# Side-chain swaps in a minibinder against a YdcH family protein

The target is a bacterial YdcH family protein.

Target sequence: MFPEYRDLISDLRESHPRFQSLFEKHNQLDLEIVQLEGPNGTGYSDKVVRLKKEKLHIKDEMQRILQAESLK

Starting binder sequence: QASEEALIALAKELLPGESDSTVERIVRDSRRALEERTITAEIKRAAQNVLADLSTYADLVEFSPEEQEALEDLIELFRRVANN

In silico complex, binder last:
Amino acid sequence: MFPEYRDLISDLRESHPRFQSLFEKHNQLDLEIVQLEGPNGTGYSDKVVRLKKEKLHIKDEMQRILQAESLK
Amino acid sequence: QASEEALIALAKELLPGESDSTVERIVRDSRRALEERTITAEIKRAAQNVLADLSTYADLVEFSPEEQEALEDLIELFRRVANN
Repeated sequence: MFPEYRDLISDLRESHPRFQSLFEKHNQLDLEIVQLEGPNGTGYSDKVVRLKKEKLHIKDEMQRILQAESLK
Repeated sequence: QASEEALIALAKELLPGESDSTVERIVRDSRRALEERTITAEIKRAAQNVLADLSTYADLVEFSPEEQEALEDLIELFRRVANN
């Protein structure tokens, strides 16, 4: 049985302050990376690498929260 | 390529802060603006906000193959609008 996180994510964006903050930061990082890489995805700066690493860390933390909340 | 109806249905599900009619307008206006090459600052700003949300859901959620196709089409639509 695969838990569907879609509804849980929507709930946590409204009810879980830390998850809301992580989601917003992930969004900010996505947009900054898109701007730096350009439409063809040709960006290759150290800043893009650091932003992608930060984004991955935020994704991991959101996944930990999702897993914990899905067990309740 | 997913139908416009499929794109709108998925967008409504993933954008809970927007009314259904607003979601429909954003998708349809973005497609028209791109086809006619009439992208305004307002449409671009709306596309940027939607793109960020959709990309984050795509990073966290496994979708069915049909939904994944619609999601990828939505992301590409809004990426093209946001980068124009």

All structures and outcomes here come from computation rather than experiment.

## Step 1: D59Q/L60A

In the starting binder, the first parent, Asp59 of helix 3 hydrogen-bonds to target His26 and forms a salt bridge with target Lys59. Neighboring Leu60 rests against target Ile9 and Met62. Carrying D59Q/L60A, the predicted complex appears far less stable than the parent's. No reliable binding arrangement emerges, and this step alone cannot separate the two swaps.

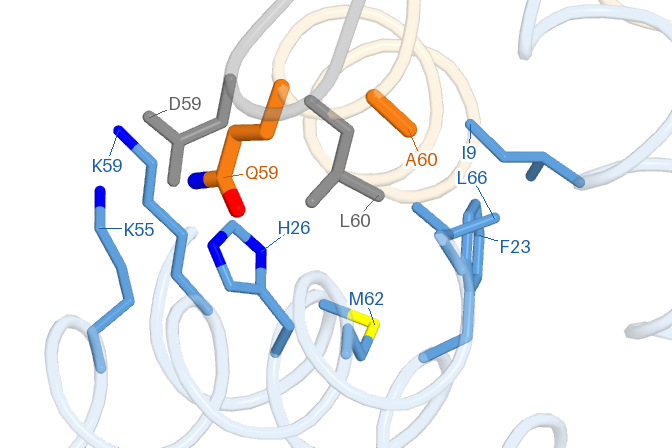
D59Q/L60A overlaid on the parent's pose near target Ile9, His26, Lys59 and Met62, with old side chains gray, new ones orange and target residues blue. Throughout, dashed lines are the polar contacts of just the one model drawn; the text counts only contacts that most of the models share.

## Step 2: D53P

Binder Asp53, in helix 3, pairs with the charge of target Arg13 and hydrogen-bonds to target Asn27. Against the target, D53P makes for an essentially unchanged binder in the prediction, so it is not kept. Proline contacts target Phe23, perhaps offsetting the lost polar bonds.

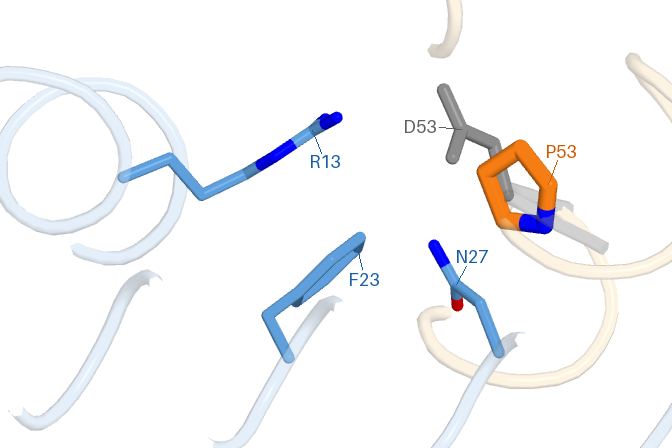
D53P beside target Arg13, Phe23 and Asn27.

## Step 3: T56F/D59S

Binder Thr56, in helix 3, nestles against target Phe23 and His26 and hydrogen-bonds to His26 and Asn27. Binder Asp59 engages target His26 and Lys59. Note that T56F/D59S is expected to weaken the complex greatly. The binder has no dependable placement, possibly because phenylalanine is too bulky and lacks threonine's hydroxyl, although D59S may contribute.

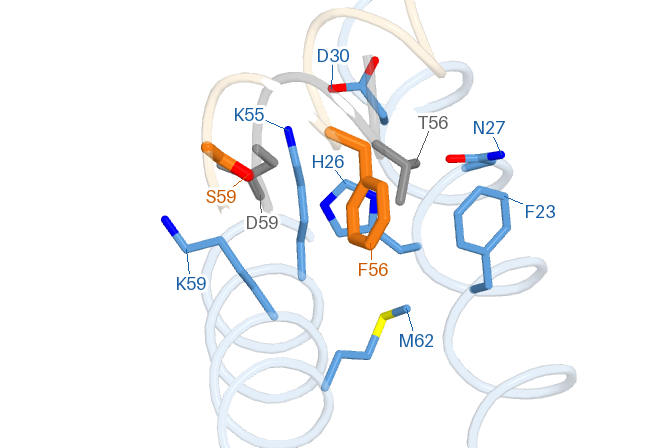
T56F/D59S near target Phe23, His26, Asn27 and Lys59.

## Step 4: E13D/D59Q

Binder Glu13, in helix 1, lies against target Arg6 in a salt bridge, while binder Asp59 holds target His26 and Lys59. Per the model, E13D/D59Q probably leaves affinity about the same, and the parent stays. Asp13 keeps its bridge, Gln59 only touches target Lys59, and binder Leu60 gains target Leu66. This tolerance of D59Q suggests that L60A caused most of the loss in step 1.

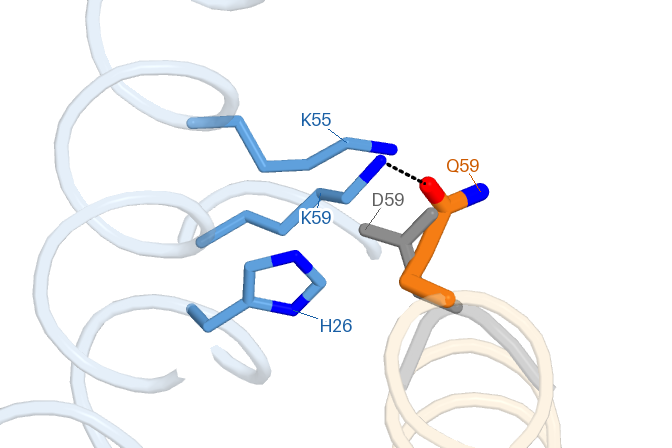
D59Q beside target His26, Lys55 and Lys59.

## Step 5: Y57T

Binder Tyr57, in helix 3, covers target Ile9 and Phe23 and hydrogen-bonds to target Ser10. With Y57T, the modelled complex appears less stable than the parent's. Threonine only grazes the two nonpolar residues and loses the hydrogen bond, probably for lack of reach.

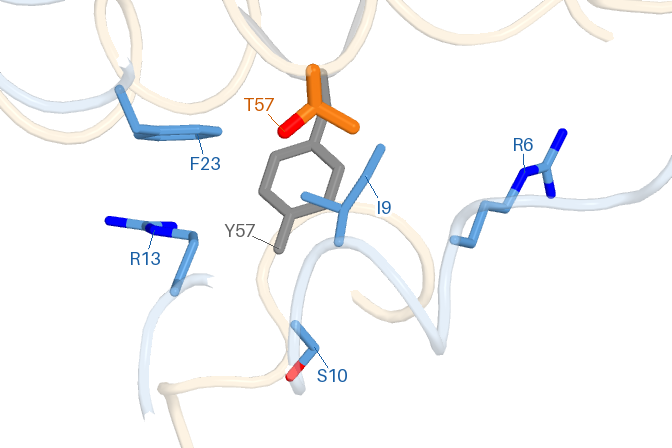
Y57T near target Ile9, Ser10 and Phe23.

## Step 6: T56L

Binder Thr56, which bonds to target His26 and Asn27, now changes alone. T56L makes for a far worse predicted binder. No trustworthy pose results, suggesting that this site needs a hydroxyl, a small side chain, or both.

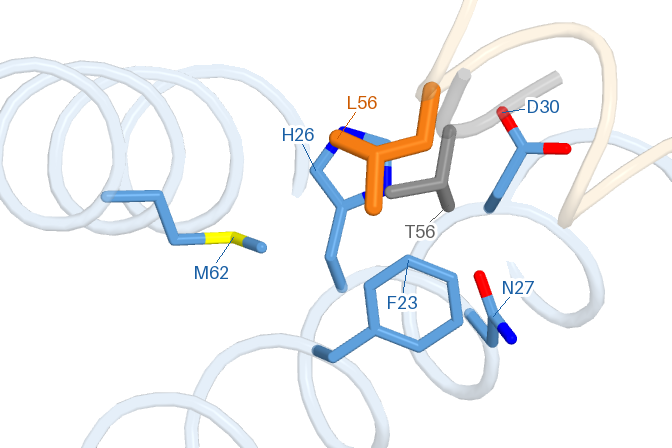
T56L amid target Phe23, His26 and Asn27.

## Step 7: D53L/T56F

Binder Asp53 and Thr56 both hydrogen-bond to target Asn27, and also engage target Arg13 and His26, respectively. D53L/T56F is expected to weaken the complex severely. The binder cannot be placed with confidence, consistent with a need for Thr56, though neither swap is isolated.

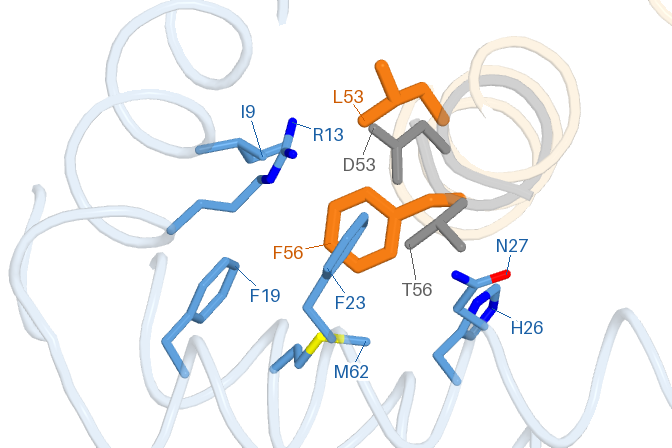
D53L/T56F near target Arg13, Phe23, His26 and Asn27.

## Step 8: D53F

An aromatic ring replaces binder Asp53, the partner of target Arg13 and Asn27. Per the model, D53F probably lowers affinity. Phenylalanine leans on target Phe23 and Asn27 without the polar bonds. Proline loses those bonds at no evident cost, so the ring's bulk may be the difficulty.

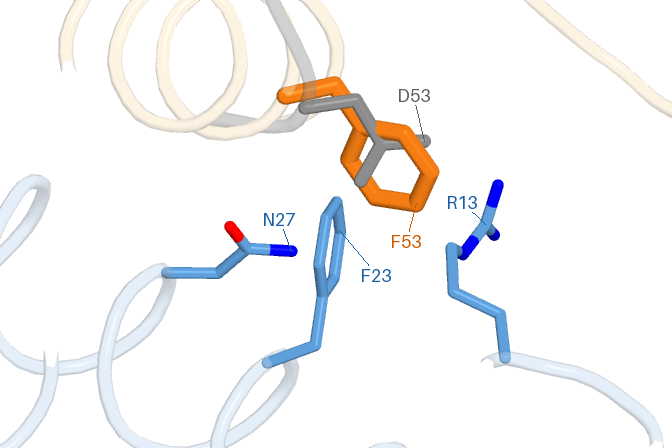
D53F beside target Arg13, Phe23 and Asn27.

## Step 9: L60E

Binder Leu60 sits against target Ile9 and Met62. Carrying L60E, the computed complex appears much less stable than the parent's. No convincing arrangement is found, probably because burying a carboxylate in this hydrophobic patch strips away its water without compensation.

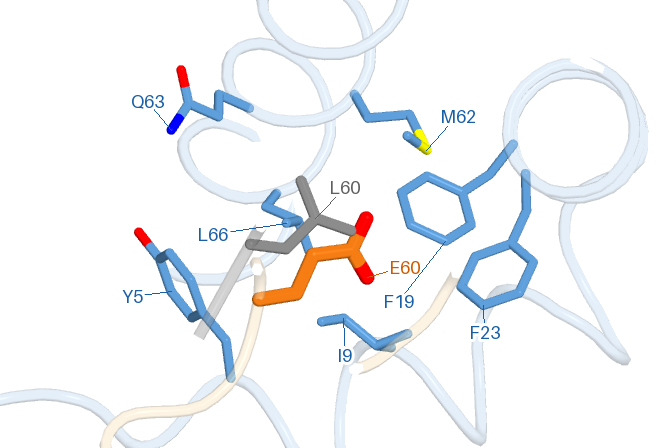
L60E overlaid on the parent's pose near target Ile9, Phe19, Met62 and Leu66.

## Step 10: N83L

Binder Asn83, late in helix 4, touches Pro39 in a target loop. N83L makes for a better predicted binder, which becomes the parent. Leucine keeps that contact and adds target Val34, plausibly because its hydrocarbon suits these nonpolar neighbors better than an amide does.

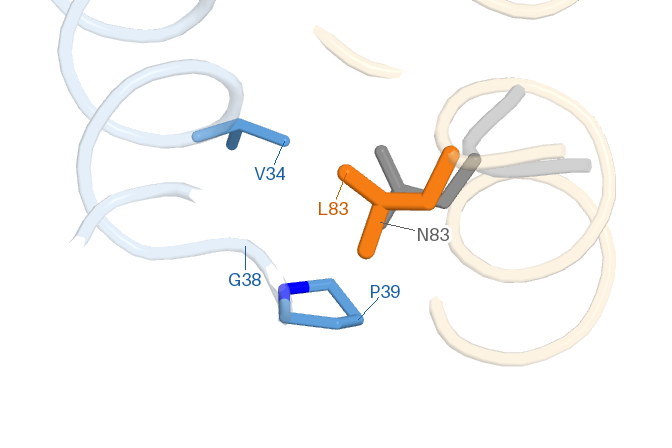
N83L beside target Val34, Gly38 and Pro39.

## Step 11: A52G/D53P

In helix 3, binder Ala52 contacts target Asn27 and Leu31, while binder Asp53 bonds to target Arg13 and Asn27. A52G/D53P is expected to strengthen the complex, and both swaps join the parent.

Gly52 skims target Asn27 and Asp30, and Pro53 meets target Phe23 and Asn27. Binder Ser55 gains a hydrogen bond to target Asp30, and binder Arg79 reaches target Val34. Glycine and proline usually destabilize helices, but here they may let the helix settle differently against the target. D53P was neutral in an earlier parent, and A52G is untested alone.

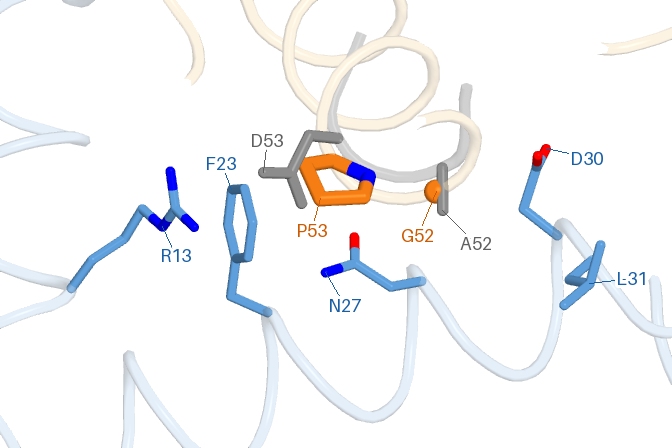
A52G/D53P near target Phe23, Asn27, Asp30 and Leu31.

## Step 12: Q48H/F63Q

Binder Gln48, in helix 3, touches target Leu31, and binder Phe63, in a loop, lies against target Arg6. Per the model, Q48H/F63Q probably lowers affinity sharply. His48 scarcely reaches Leu31, Gln63 only brushes target Met1, and binder Glu67 loses its salt bridge to Arg6. New contacts with Arg6 and Leu31 from elsewhere on the binder apparently fail to compensate. Either swap could be responsible.

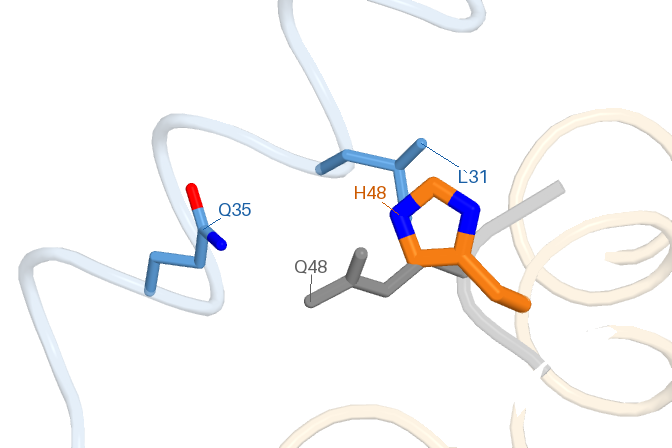
Q48H beside target Leu31 and Gln35.

## Step 13: G52S/T56L

Binder Gly52 lightly touches target Asn27 and Asp30, while binder Thr56 bonds to target His26 and Asn27. With G52S/T56L, the modelled complex appears far less stable than the parent's. Ser52 hydrogen-bonds to Asp30, and Leu56 contacts target Phe23, His26 and Met62. However, the hydrogen bonds of binder Ser55, Thr56 and Asp59 disappear, suggesting that added nonpolar contact cannot replace this network.

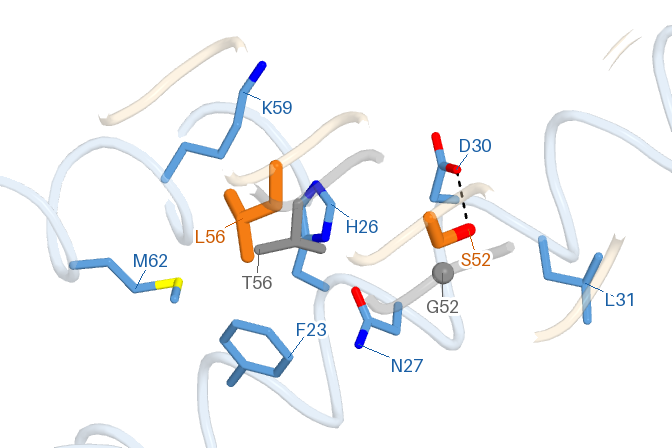
G52S/T56L near target His26, Asn27, Asp30 and Met62.

## Step 14: P53E/T56L

Binder Pro53 rests on target Phe23 and Asn27, and binder Thr56 bonds to target His26 and Asn27. P53E/T56L makes for a much worse predicted binder. Glu53 restores the salt bridge to target Arg13, but binder positions 55, 56 and 57 lose hydrogen bonds. Given step 6, leucine is the likelier cause.

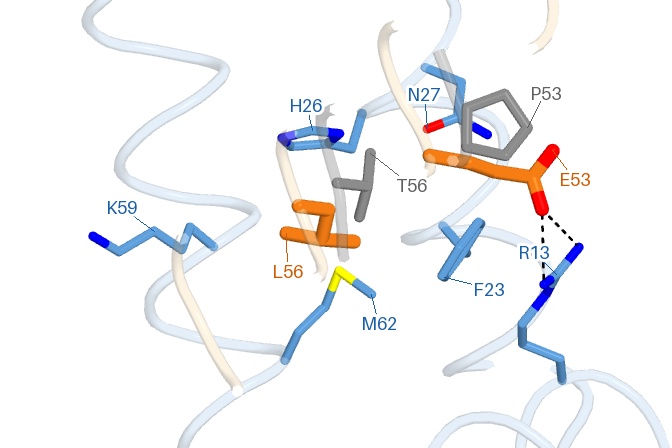
P53E/T56L near target Arg13, Phe23, His26 and Met62.

## Step 15: V61I/R79V

Binder Val61, in a loop, contacts target Arg6, and binder Arg79, in helix 4, contacts target Val34. V61I/R79V is expected to weaken the complex greatly. Neither new residue holds a steady contact, the binder shifts, and its Ser55 loses target Asp30. One or both original residues may help position the binder.

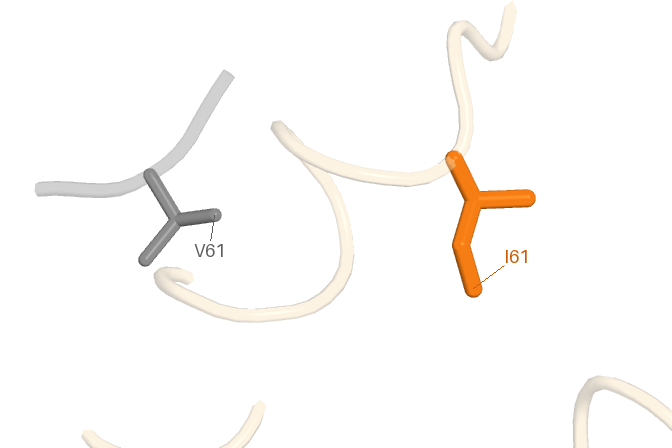
V61I with the parent overlaid on the new pose and no target residue close enough to draw.

## Step 16: D73E

Binder Asp73, in helix 4, has no lasting contact with the target. Per the model, D73E probably does not alter affinity, and it is not adopted. Glutamate keeps the charge and likewise makes no steady contact, which may explain the indifference.

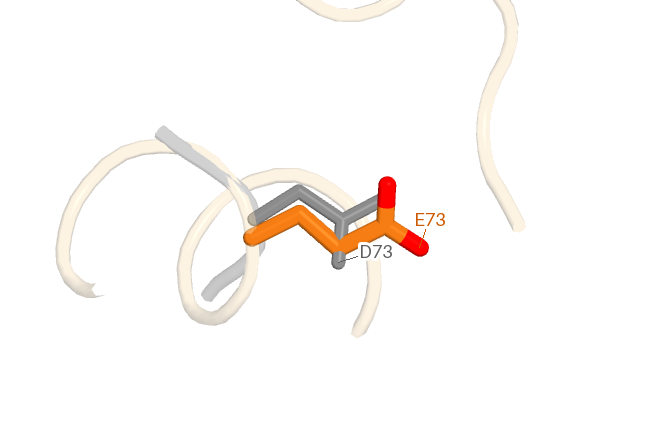
D73E, with no target residue near enough to show.

## Step 17: A70I/A82V

Neither Ala70 nor Ala82, both in binder helix 4, consistently touches the target. Carrying A70I/A82V, the predicted complex appears more stable, and this design becomes the parent. Ile70 still lacks steady contact, Val82 just grazes target Leu31 and Gln35, and binder Leu83 loses a contact with Gln35. These contacts do not explain the gain.

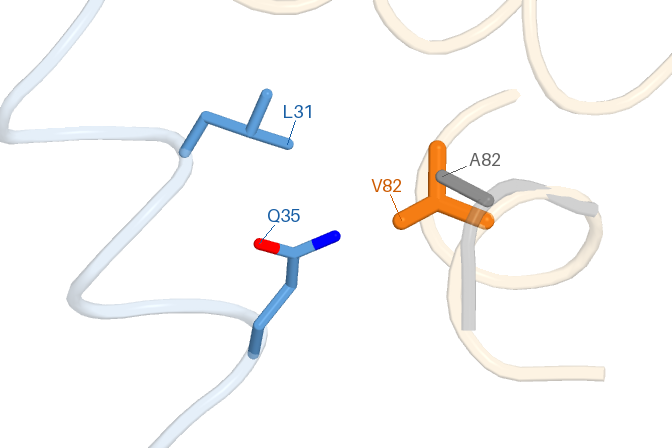
A82V beside target Leu31 and Gln35.

## Step 18: Q48R/S55M

In helix 3, binder Gln48 touches target Leu31, and binder Ser55 hydrogen-bonds to target Asp30. Q48R/S55M makes for a roughly unchanged binder in the prediction, so the parent stays. Arg48 keeps Leu31, while Met55 lies across target Asp30 and Val34, perhaps trading the hydrogen bond for comparable packing.

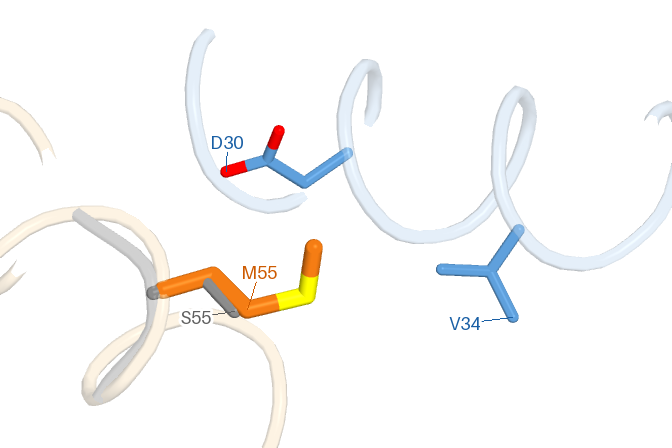
S55M beside target Asp30 and Val34.

## The resulting design and what the target favors

The best design carries A52G/D53P/A70I/A82V/N83L and is predicted to bind far better than the start, with a confidently modelled interface.

Final binder sequence: QASEEALIALAKELLPGESDSTVERIVRDSRRALEERTITAEIKRAAQNVLGPLSTYADLVEFSPEEQEILEDLIELFRRVVLN

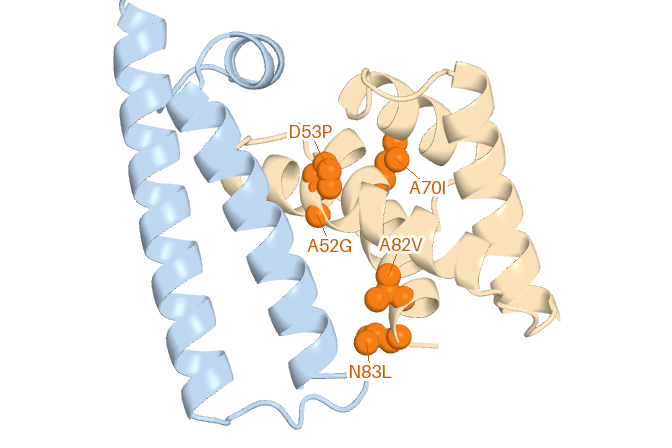
The whole final complex, with the target pale blue, the binder pale orange and side chains that differ from the start as orange spheres.

The predictions favor an interface centered on binder helix 3. Position 56 suits a small, hydroxyl-bearing threonine that bonds to target His26 and Asn27. Position 57 suits a tyrosine spanning target Ile9, Ser10 and Phe23, and position 60 a hydrophobic leucine against target Ile9 and Met62.

Around this core, they favor binder Gly52 with Pro53, and a nonpolar Leu83 against target Val34 and Pro39. Binder Ile70 and Val82 help as a pair for unclear reasons. Binder Glu13, Leu14, Phe63 and Glu67 surround target Arg6 with negative charge and nonpolar surface, while the salt bridges from binder positions 53 and 59 appear dispensable.

In the binder, the predictions argue against bulky nonpolar residues at 56, phenylalanine at 53, a short side chain at 57, and a negative charge or probably alanine at 60. They also disfavor Q48H/F63Q and V61I/R79V, which give up contacts flanking the central helix.